User: What is the target, and where does the binder sit on it?

Reply: The target is a LAGLIDADG homing endonuclease domain-containing protein from Thermoprotei, possibly just one domain of it. The site spans a strand surface, a proline-containing stretch near the N terminus, and the C-terminal tail.

User: The target sequence is: MSSKDLGRPSPNGNFVLILDKSVRDKLLRLYGGRVLLEDYGNSLIVKTKSRRIAIEIVRKFQKYLKP

The starting design, a 94-residue minibinder, is: MSAKEYLKIALLRAYAYGFITKEELRDAMRAAYGDDPSDETLSPEALADLNAERIARFARRTGDRAYAERSLRELVRYFPPELRERILRRFRAA

Backbone model:
């Protein structure tokens, strides 16, 4: 179910995920520069060009994932 | 998740997707939620209309309406099903 919620990439080729802000440091430790992060309020905008990384994030961080 | 919450996340997606600027995101959040983004100030239908109108405005500004409509069709997947056709109709009418 959650991996099916991964949308198509943006026109620039980025998969976009919106997560809870609290996972920011863990995402940086796991993926480093392979993800781009931007905070907005209580939400974290996550971009990556890798479909595999995006799917992995959806699976591992499902509890923190916003639709 | 409530329709209001879906529409808040949809605004963030529109920003991340490049349809609206950060300033437009802030203005839309304020219009939808007042001073506190968690407070309700507009109905879910009004928030859906706001999203459609902002994306249509971006399309008019850039002159690339086909790109904006294609991208909106991807984004409506994150909206409650009962609002999806409303959003598309509003975009096309704008």
């Amino acid at each position: 179910m959650s991996s099916k919620d991964l949308g198509r990439p943006s026109p620039n080729g980025n998969f976009v995920l919106i997560l809870d802000k609290s996972v920011r440091d863990k995402l940086l430790r796991l993926y480093g520069g392979r993800v781009l992060l931007e905070d907005y309020g209580n939400s974290l905008i996550v971009k990556t060009k890798s479909r595999r990384i995006a799917i992995e994030i959806v699976r591992k961080f499902q509890k923190y994932l916003k639709p | 998740m409530s329709a209001k919450e879906y529409l808040k996340i949809a605004l963030l997606r529109a920003y991340a997707y490049g349809f609206i600027t950060k300033e437009e995101l802030r203005d839309a959040m304020r219009a939808a939620y007042g001073d506190d983004p968690s407070d309700e100030t507009l109905s879910p239908e009004a928030l859906a209309d706001l999203n459609a109108e902002r994306i249509a405005r971006f399309a008019r500004r850039t002159g690339d309406r086909a790109y904006a409509e294609r991208s909106l069709r991807e984004l409506v997947r994150y909206f409650p099903p009962e609002l999806r056709e409303r959003i598309l109709r509003r975009f096309r009418a704008a």

How do they meet?

Reply: Every structure and binding effect here is computed rather than measured. Binder helices 1 and 2 cover the target's Val16, Ile18, Glu38, Tyr40 and Ile45. Helix 4 meets its Gly7, Arg8 and Pro11, and helices 1 and 4 both reach its Pro67.

User: In the first round, could the binder substitutions p.Ser71Leu and p.Phe79Tyr weaken the interaction?

Reply: Unlikely; they are predicted to strengthen it, and the variant becomes the running best. In helix 4, Leu71 grazes the target's Arg8, where serine made no lasting contact. Loop position 79 stays off the target, and binder Arg13 loses a hydrogen bond to the target's Val16 backbone. These contacts hardly explain the gain.

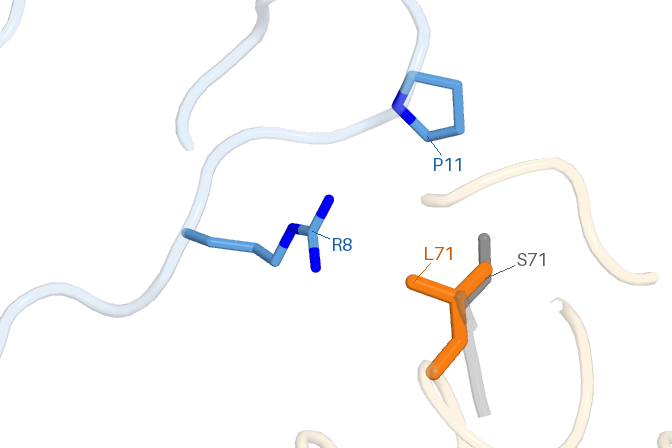
The p.Ser71Leu substitution near target Arg8 and Pro11, with the old side chain gray, the new one orange and target residues blue. These views use one predicted model apiece and draw its polar contacts as dashes; only those that persist from model to model count as bonds in the text.

User: Is a variant with p.Met1Arg, p.Ile9Asp, p.Arg13Tyr and p.Ala16Lys expected to keep, gain or lose binding?

Reply: It likely loses a great deal, and no reliable complex emerges. In the running best, these residues contact the target's Val16, Ile18, Lys66 and Pro67. Putting charges against that largely nonpolar surface may be costly, though no single substitution can be blamed.

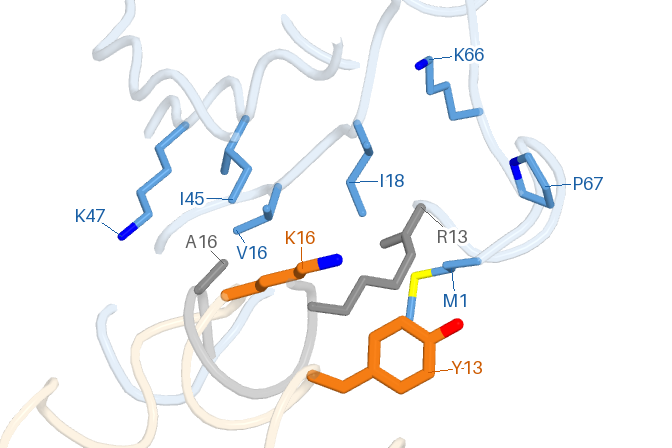
The p.Ala16Lys and p.Arg13Tyr substitutions near target Val16, Ile18 and Pro67.

User: Indicate whether p.Tyr15Met with p.Ala16Pro raises, lowers or preserves binding.

Reply: The pair lowers predicted binding sharply, leaving the pose uncertain. Methionine cannot reproduce binder Tyr15's hydrogen bond to the target's Glu38, and proline may distort helix 1 where Ala16 rests on the target's Val16.

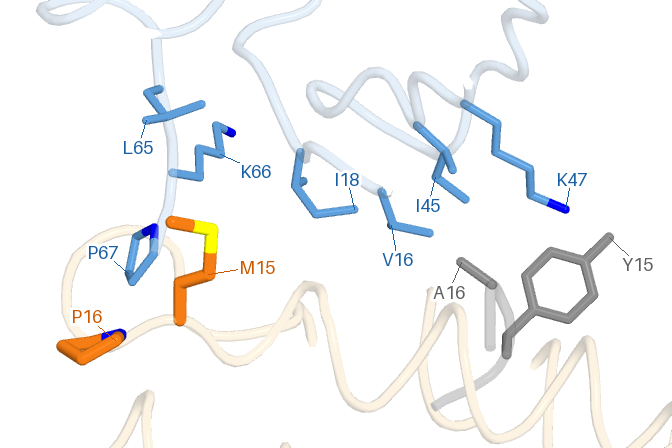
The p.Ala16Pro and p.Tyr15Met substitutions, laid onto the earlier design's pose, near target Val16, Ile45 and Lys47.

User: How would you describe the impact of p.Ile9Leu, p.Leu12Tyr, p.Tyr17Arg and p.Glu74Arg?

Reply: Strongly negative, most likely, with no dependable docking. Binder Ile9 and Leu12 normally flank the target's Ile18, while Tyr17 hydrogen-bonds to the backbone of the target's Arg8 and Glu74 forms a salt bridge with its side chain. Two new arginines could repel that residue, and tyrosine may crowd position 12.

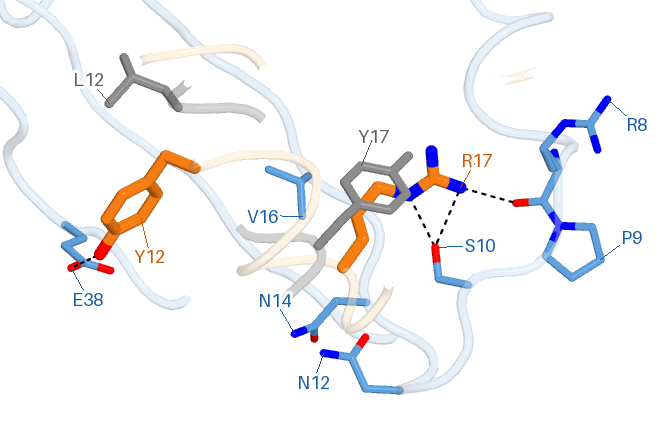
The p.Tyr17Arg and p.Leu12Tyr substitutions near target Arg8, Ser10 and Val16.

User: Could p.Ala16His with p.Tyr78Lys weaken the interaction?

Reply: Yes, it likely weakens it severely, and the binder cannot be placed with confidence. Histidine may be too bulky against the target's Val16, while lysine removes the helix 4 ring that lies on the target's Pro67.

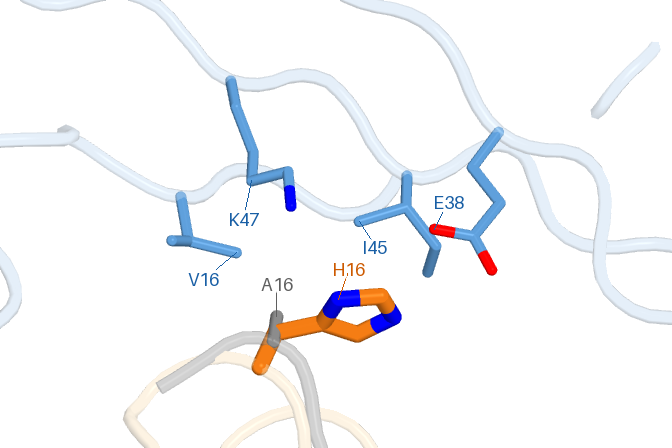
The p.Ala16His substitution near target Val16, Ile45 and Lys47.

User: Should p.Leu12Phe, p.Tyr15His, p.Ala16Asp and p.Leu71Pro together keep, gain or lose binding?

Reply: They likely lose much of it, with no trustworthy pose. Three helix 1 residues that cover the target's strands change at once, and proline may disrupt helix 4. Every replacement of binder Ala16 so far accompanies a large predicted loss, suggesting limited room, although none is made alone.

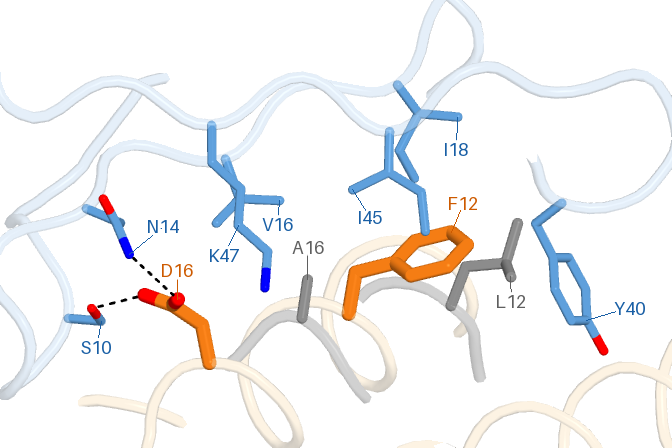
The p.Ala16Asp and p.Leu12Phe substitutions near target Val16, Ile18 and Tyr40.

User: Do p.Lys8Arg, p.Ala14Leu, p.Thr41Ser and p.Glu74Asp raise, lower or preserve binding?

Reply: They are predicted to raise it, and all four enter the running best. Binder Asp74 keeps glutamate's packing and salt bridge with the target's Arg8, so a shorter acid fits. The other three positions make no consistent target contact before or after, leaving the source of the gain unclear.

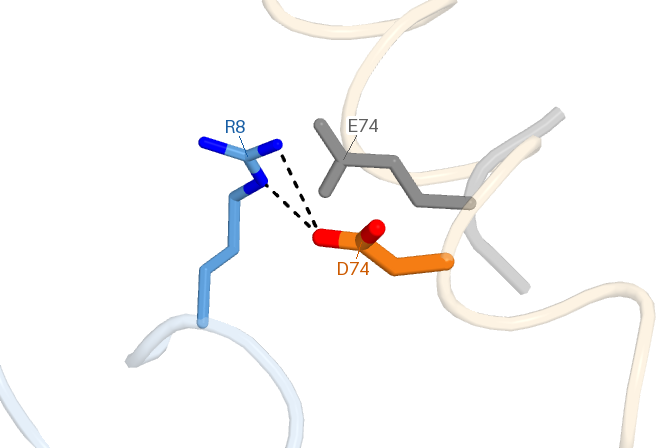
The p.Glu74Asp substitution beside target Arg8.

User: What impact does p.Ala28Val have?

Reply: A negative one, most likely, so the running best keeps alanine. Neither side chain at this helix 2 position engages the target. Binder Arg13 regains its hydrogen bond to the target's Val16 backbone, which does not account for a loss.

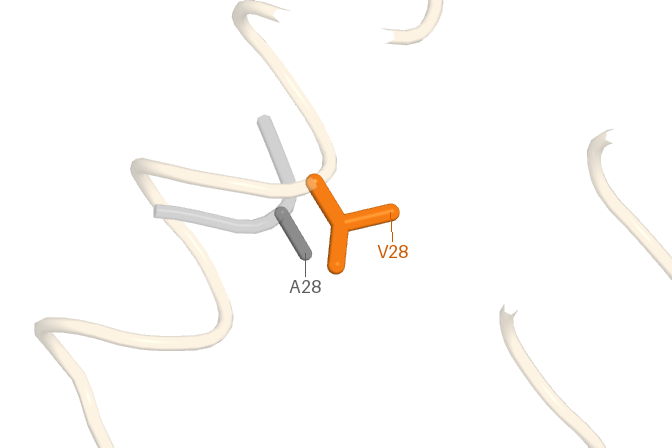
The p.Ala28Val substitution, with no target residue close enough to be drawn.

User: Could p.Leu50Tyr with p.Tyr67Glu weaken the interaction?

Reply: Unlikely; the pair should strengthen it greatly, and both are carried forward. Binder Tyr67 lay against the target's Pro11, whereas Glu67 has no stable contact; position 50 in helix 3 has none either way. Binder Phe58 now covers that proline, Arg70 leans on the target's Arg8, and Asp74 reaches the target's Gly7 while losing its salt bridge. The benefit may come from this repacking, which cannot be assigned to either substitution.

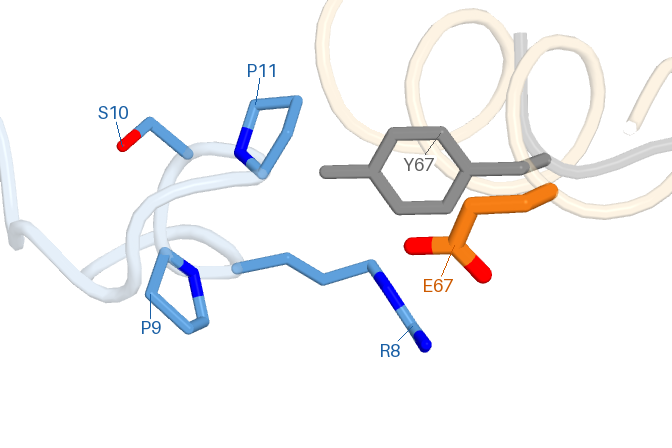
The p.Tyr67Glu substitution near target Arg8, Ser10 and Pro11.

User: On this running best, is p.Ala28Val expected to keep, gain or lose binding?

Reply: It likely gains binding, and Val28 joins the running best. The position still sits clear of the target, so contacts offer no explanation. The same substitution can evidently fare differently in a different background.

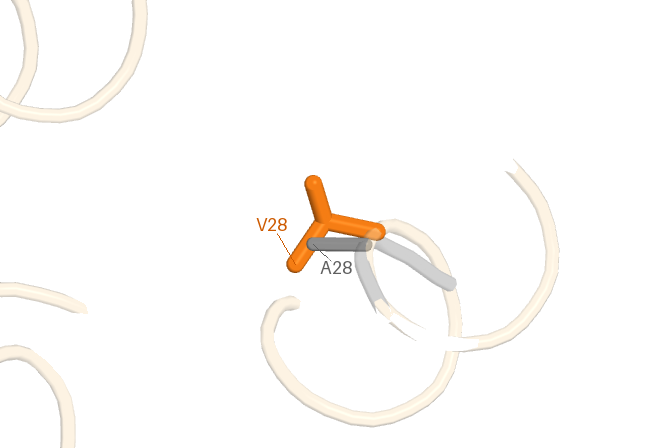
The p.Ala28Val substitution, with no target residue within drawing range.

User: Indicate whether p.Arg13His raises, lowers or preserves binding.

Reply: It lowers predicted binding and is dropped. Histidine still touches the target's Ile18 but lacks arginine's hydrogen bond to the target's Pro67 backbone. Reaching that tail from helix 1 probably takes a long, flexible donor.

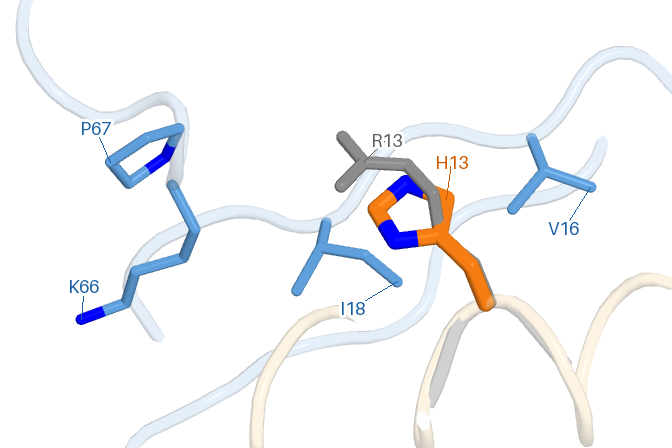
The p.Arg13His substitution near target Ile18, Lys66 and Pro67.

User: How would you describe the impact of p.Lys22Leu?

Reply: Negligible, most likely, and the running best retains lysine. Binder Lys22, in helix 2, forms a salt bridge with the target's Glu38 and rests against its Tyr40; leucine only brushes them. That salt bridge therefore seems to add little.

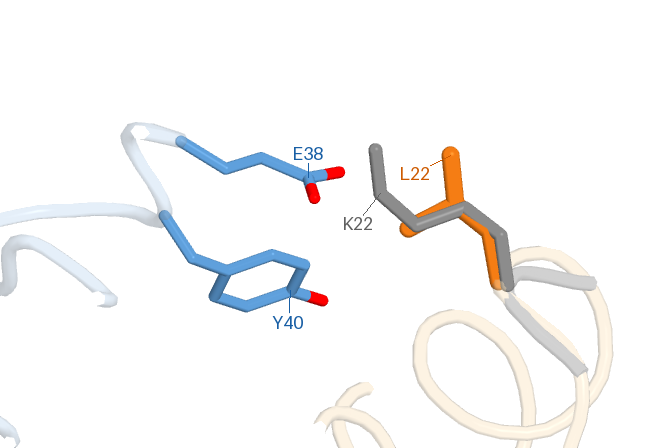
The p.Lys22Leu substitution beside target Glu38 and Tyr40.

User: Could p.Arg8Ser with p.Leu12Met weaken the interaction?

Reply: Yes, it likely weakens it considerably, so neither is kept. Serine removes a binder positive charge near the target's Lys66. Methionine retains leucine's contacts with the target's Ile18, Tyr40 and Ile45 and adds Ser43. Binder Arg13 and Phe19 also gain contacts. None of this explains the loss, though branched leucine may fit more snugly.

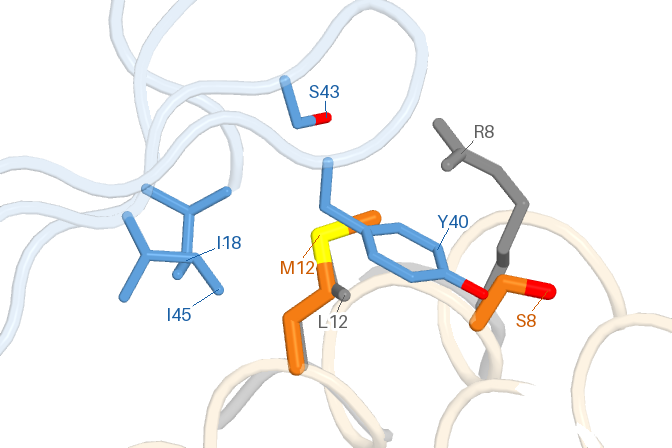
The p.Leu12Met and p.Arg8Ser substitutions near target Ile18, Tyr40, Ser43 and Ile45.

User: Would p.Tyr17Ile, p.Phe58Val, p.Glu67Asn and p.Asp74Ser keep, gain or lose binding?

Reply: They likely lose binding and are set aside. Binder Ile17 still meets the target's Ser10 and Val16 but cannot hydrogen-bond to its Arg8 backbone. Val58 leaves the target's Pro11, Ser74 leaves its Gly7 and Arg8, and position 67 skims that arginine as before. Binder Leu71 and Tyr78 also come off the target's Pro11 and Pro67. New hydrogen bonds from helix 1 apparently fail to compensate.

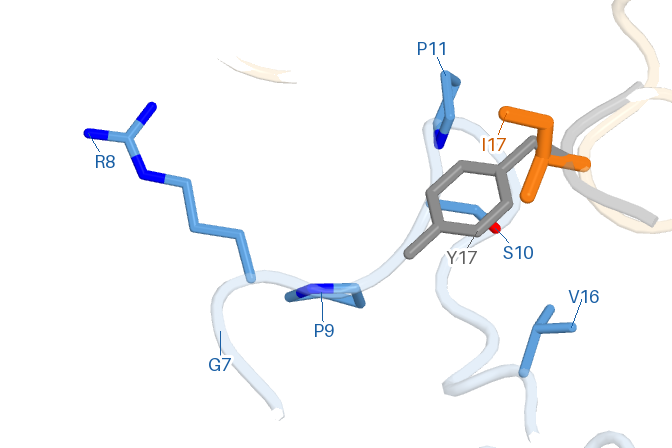
The p.Tyr17Ile substitution near target Arg8, Ser10 and Val16.

User: Does p.Tyr15Glu raise, lower or preserve binding?

Reply: It lowers predicted binding drastically, with no convincing complex, so tyrosine stays. Binder Tyr15 hydrogen-bonds to the target's Glu38 and lies against that residue and Ile45. Glutamate removes the ring and probably sets one acid against another. Being a lone substitution, it shows that this position matters.

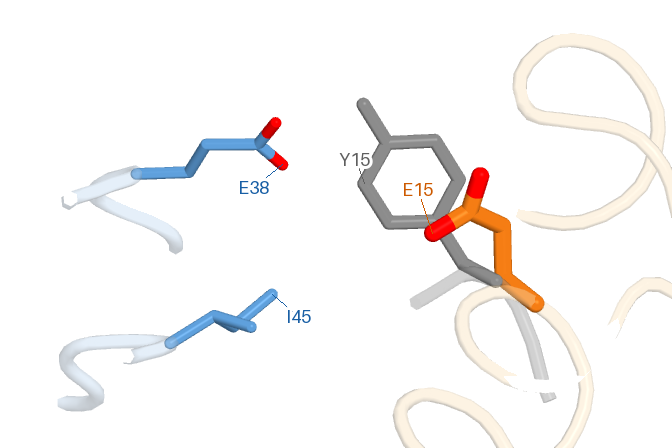
The p.Tyr15Glu substitution beside target Glu38 and Ile45.

User: What is the impact of p.Tyr17Trp with p.Met29Phe?

Reply: Very negative, most likely, and the running best stands. Binder Trp17 keeps contact with the target's Ser10 and Val16 but loses the bond to its Arg8 backbone. Phe29 meets the target's Tyr40 as methionine did. Binder Asp74 slips off the target's Gly7, while binder Arg8, Arg13 and Phe19 gain contacts. The lost bond or added bulk could be responsible.

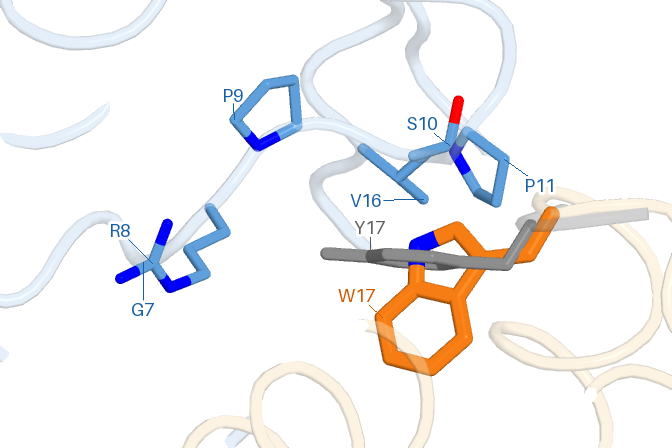
The p.Tyr17Trp substitution near target Arg8, Ser10 and Val16.

User: Which design is best overall?

Reply: The one from round ten, which has a confidently modelled interface and is predicted to bind far better than the start. It carries p.Lys8Arg, p.Ala14Leu, p.Ala28Val, p.Thr41Ser, p.Leu50Tyr, p.Tyr67Glu, p.Ser71Leu, p.Glu74Asp and p.Phe79Tyr.

Its sequence is: MSAKEYLRIALLRLYAYGFITKEELRDVMRAAYGDDPSDESLSPEALADYNAERIARFARRTGDRAEAERLLRDLVRYYPPELRERILRRFRAA

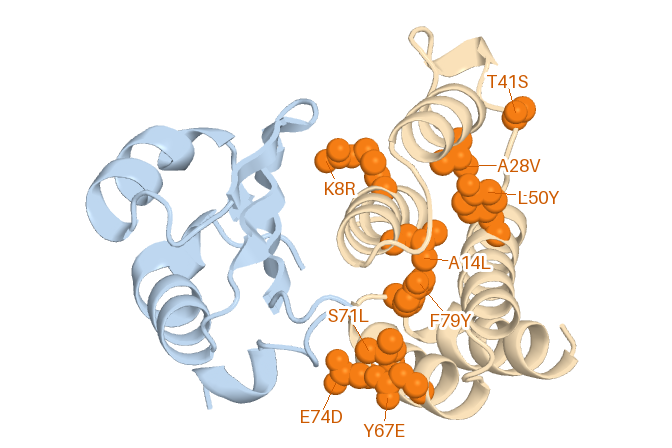
The final complex, with the target pale blue, the binder pale orange and side chains that differ from the start as orange spheres.

User: What does this target want from a binder?

Reply: The predictions favor nonpolar Ile9, Leu12, Leu25 and Met29 around the target's Ile18 and Tyr40, with a small Ala16 against its Val16. They also favor three hydrogen-bond donors: binder Tyr15 to the target's Glu38, Tyr17 to its Arg8 backbone, and Arg13 to its Pro67 backbone. Binder Phe58 and Leu71 cover the target's Pro11, Tyr78 covers its Pro67, and an acid at binder position 74 suits its Arg8. Only positions 13 and 15 among these are tested alone, so the rest are less certain.

On the binder, the predictions argue against an acid at 15, a shorter donor at 13 and, more tentatively, bulk, charge or proline at 16 and replacements at 12 or 17. Position 22 tolerates losing its charge. Substitutions outside the interface appear in every predicted gain, so they deserve exploring while the helix 1 core stays intact.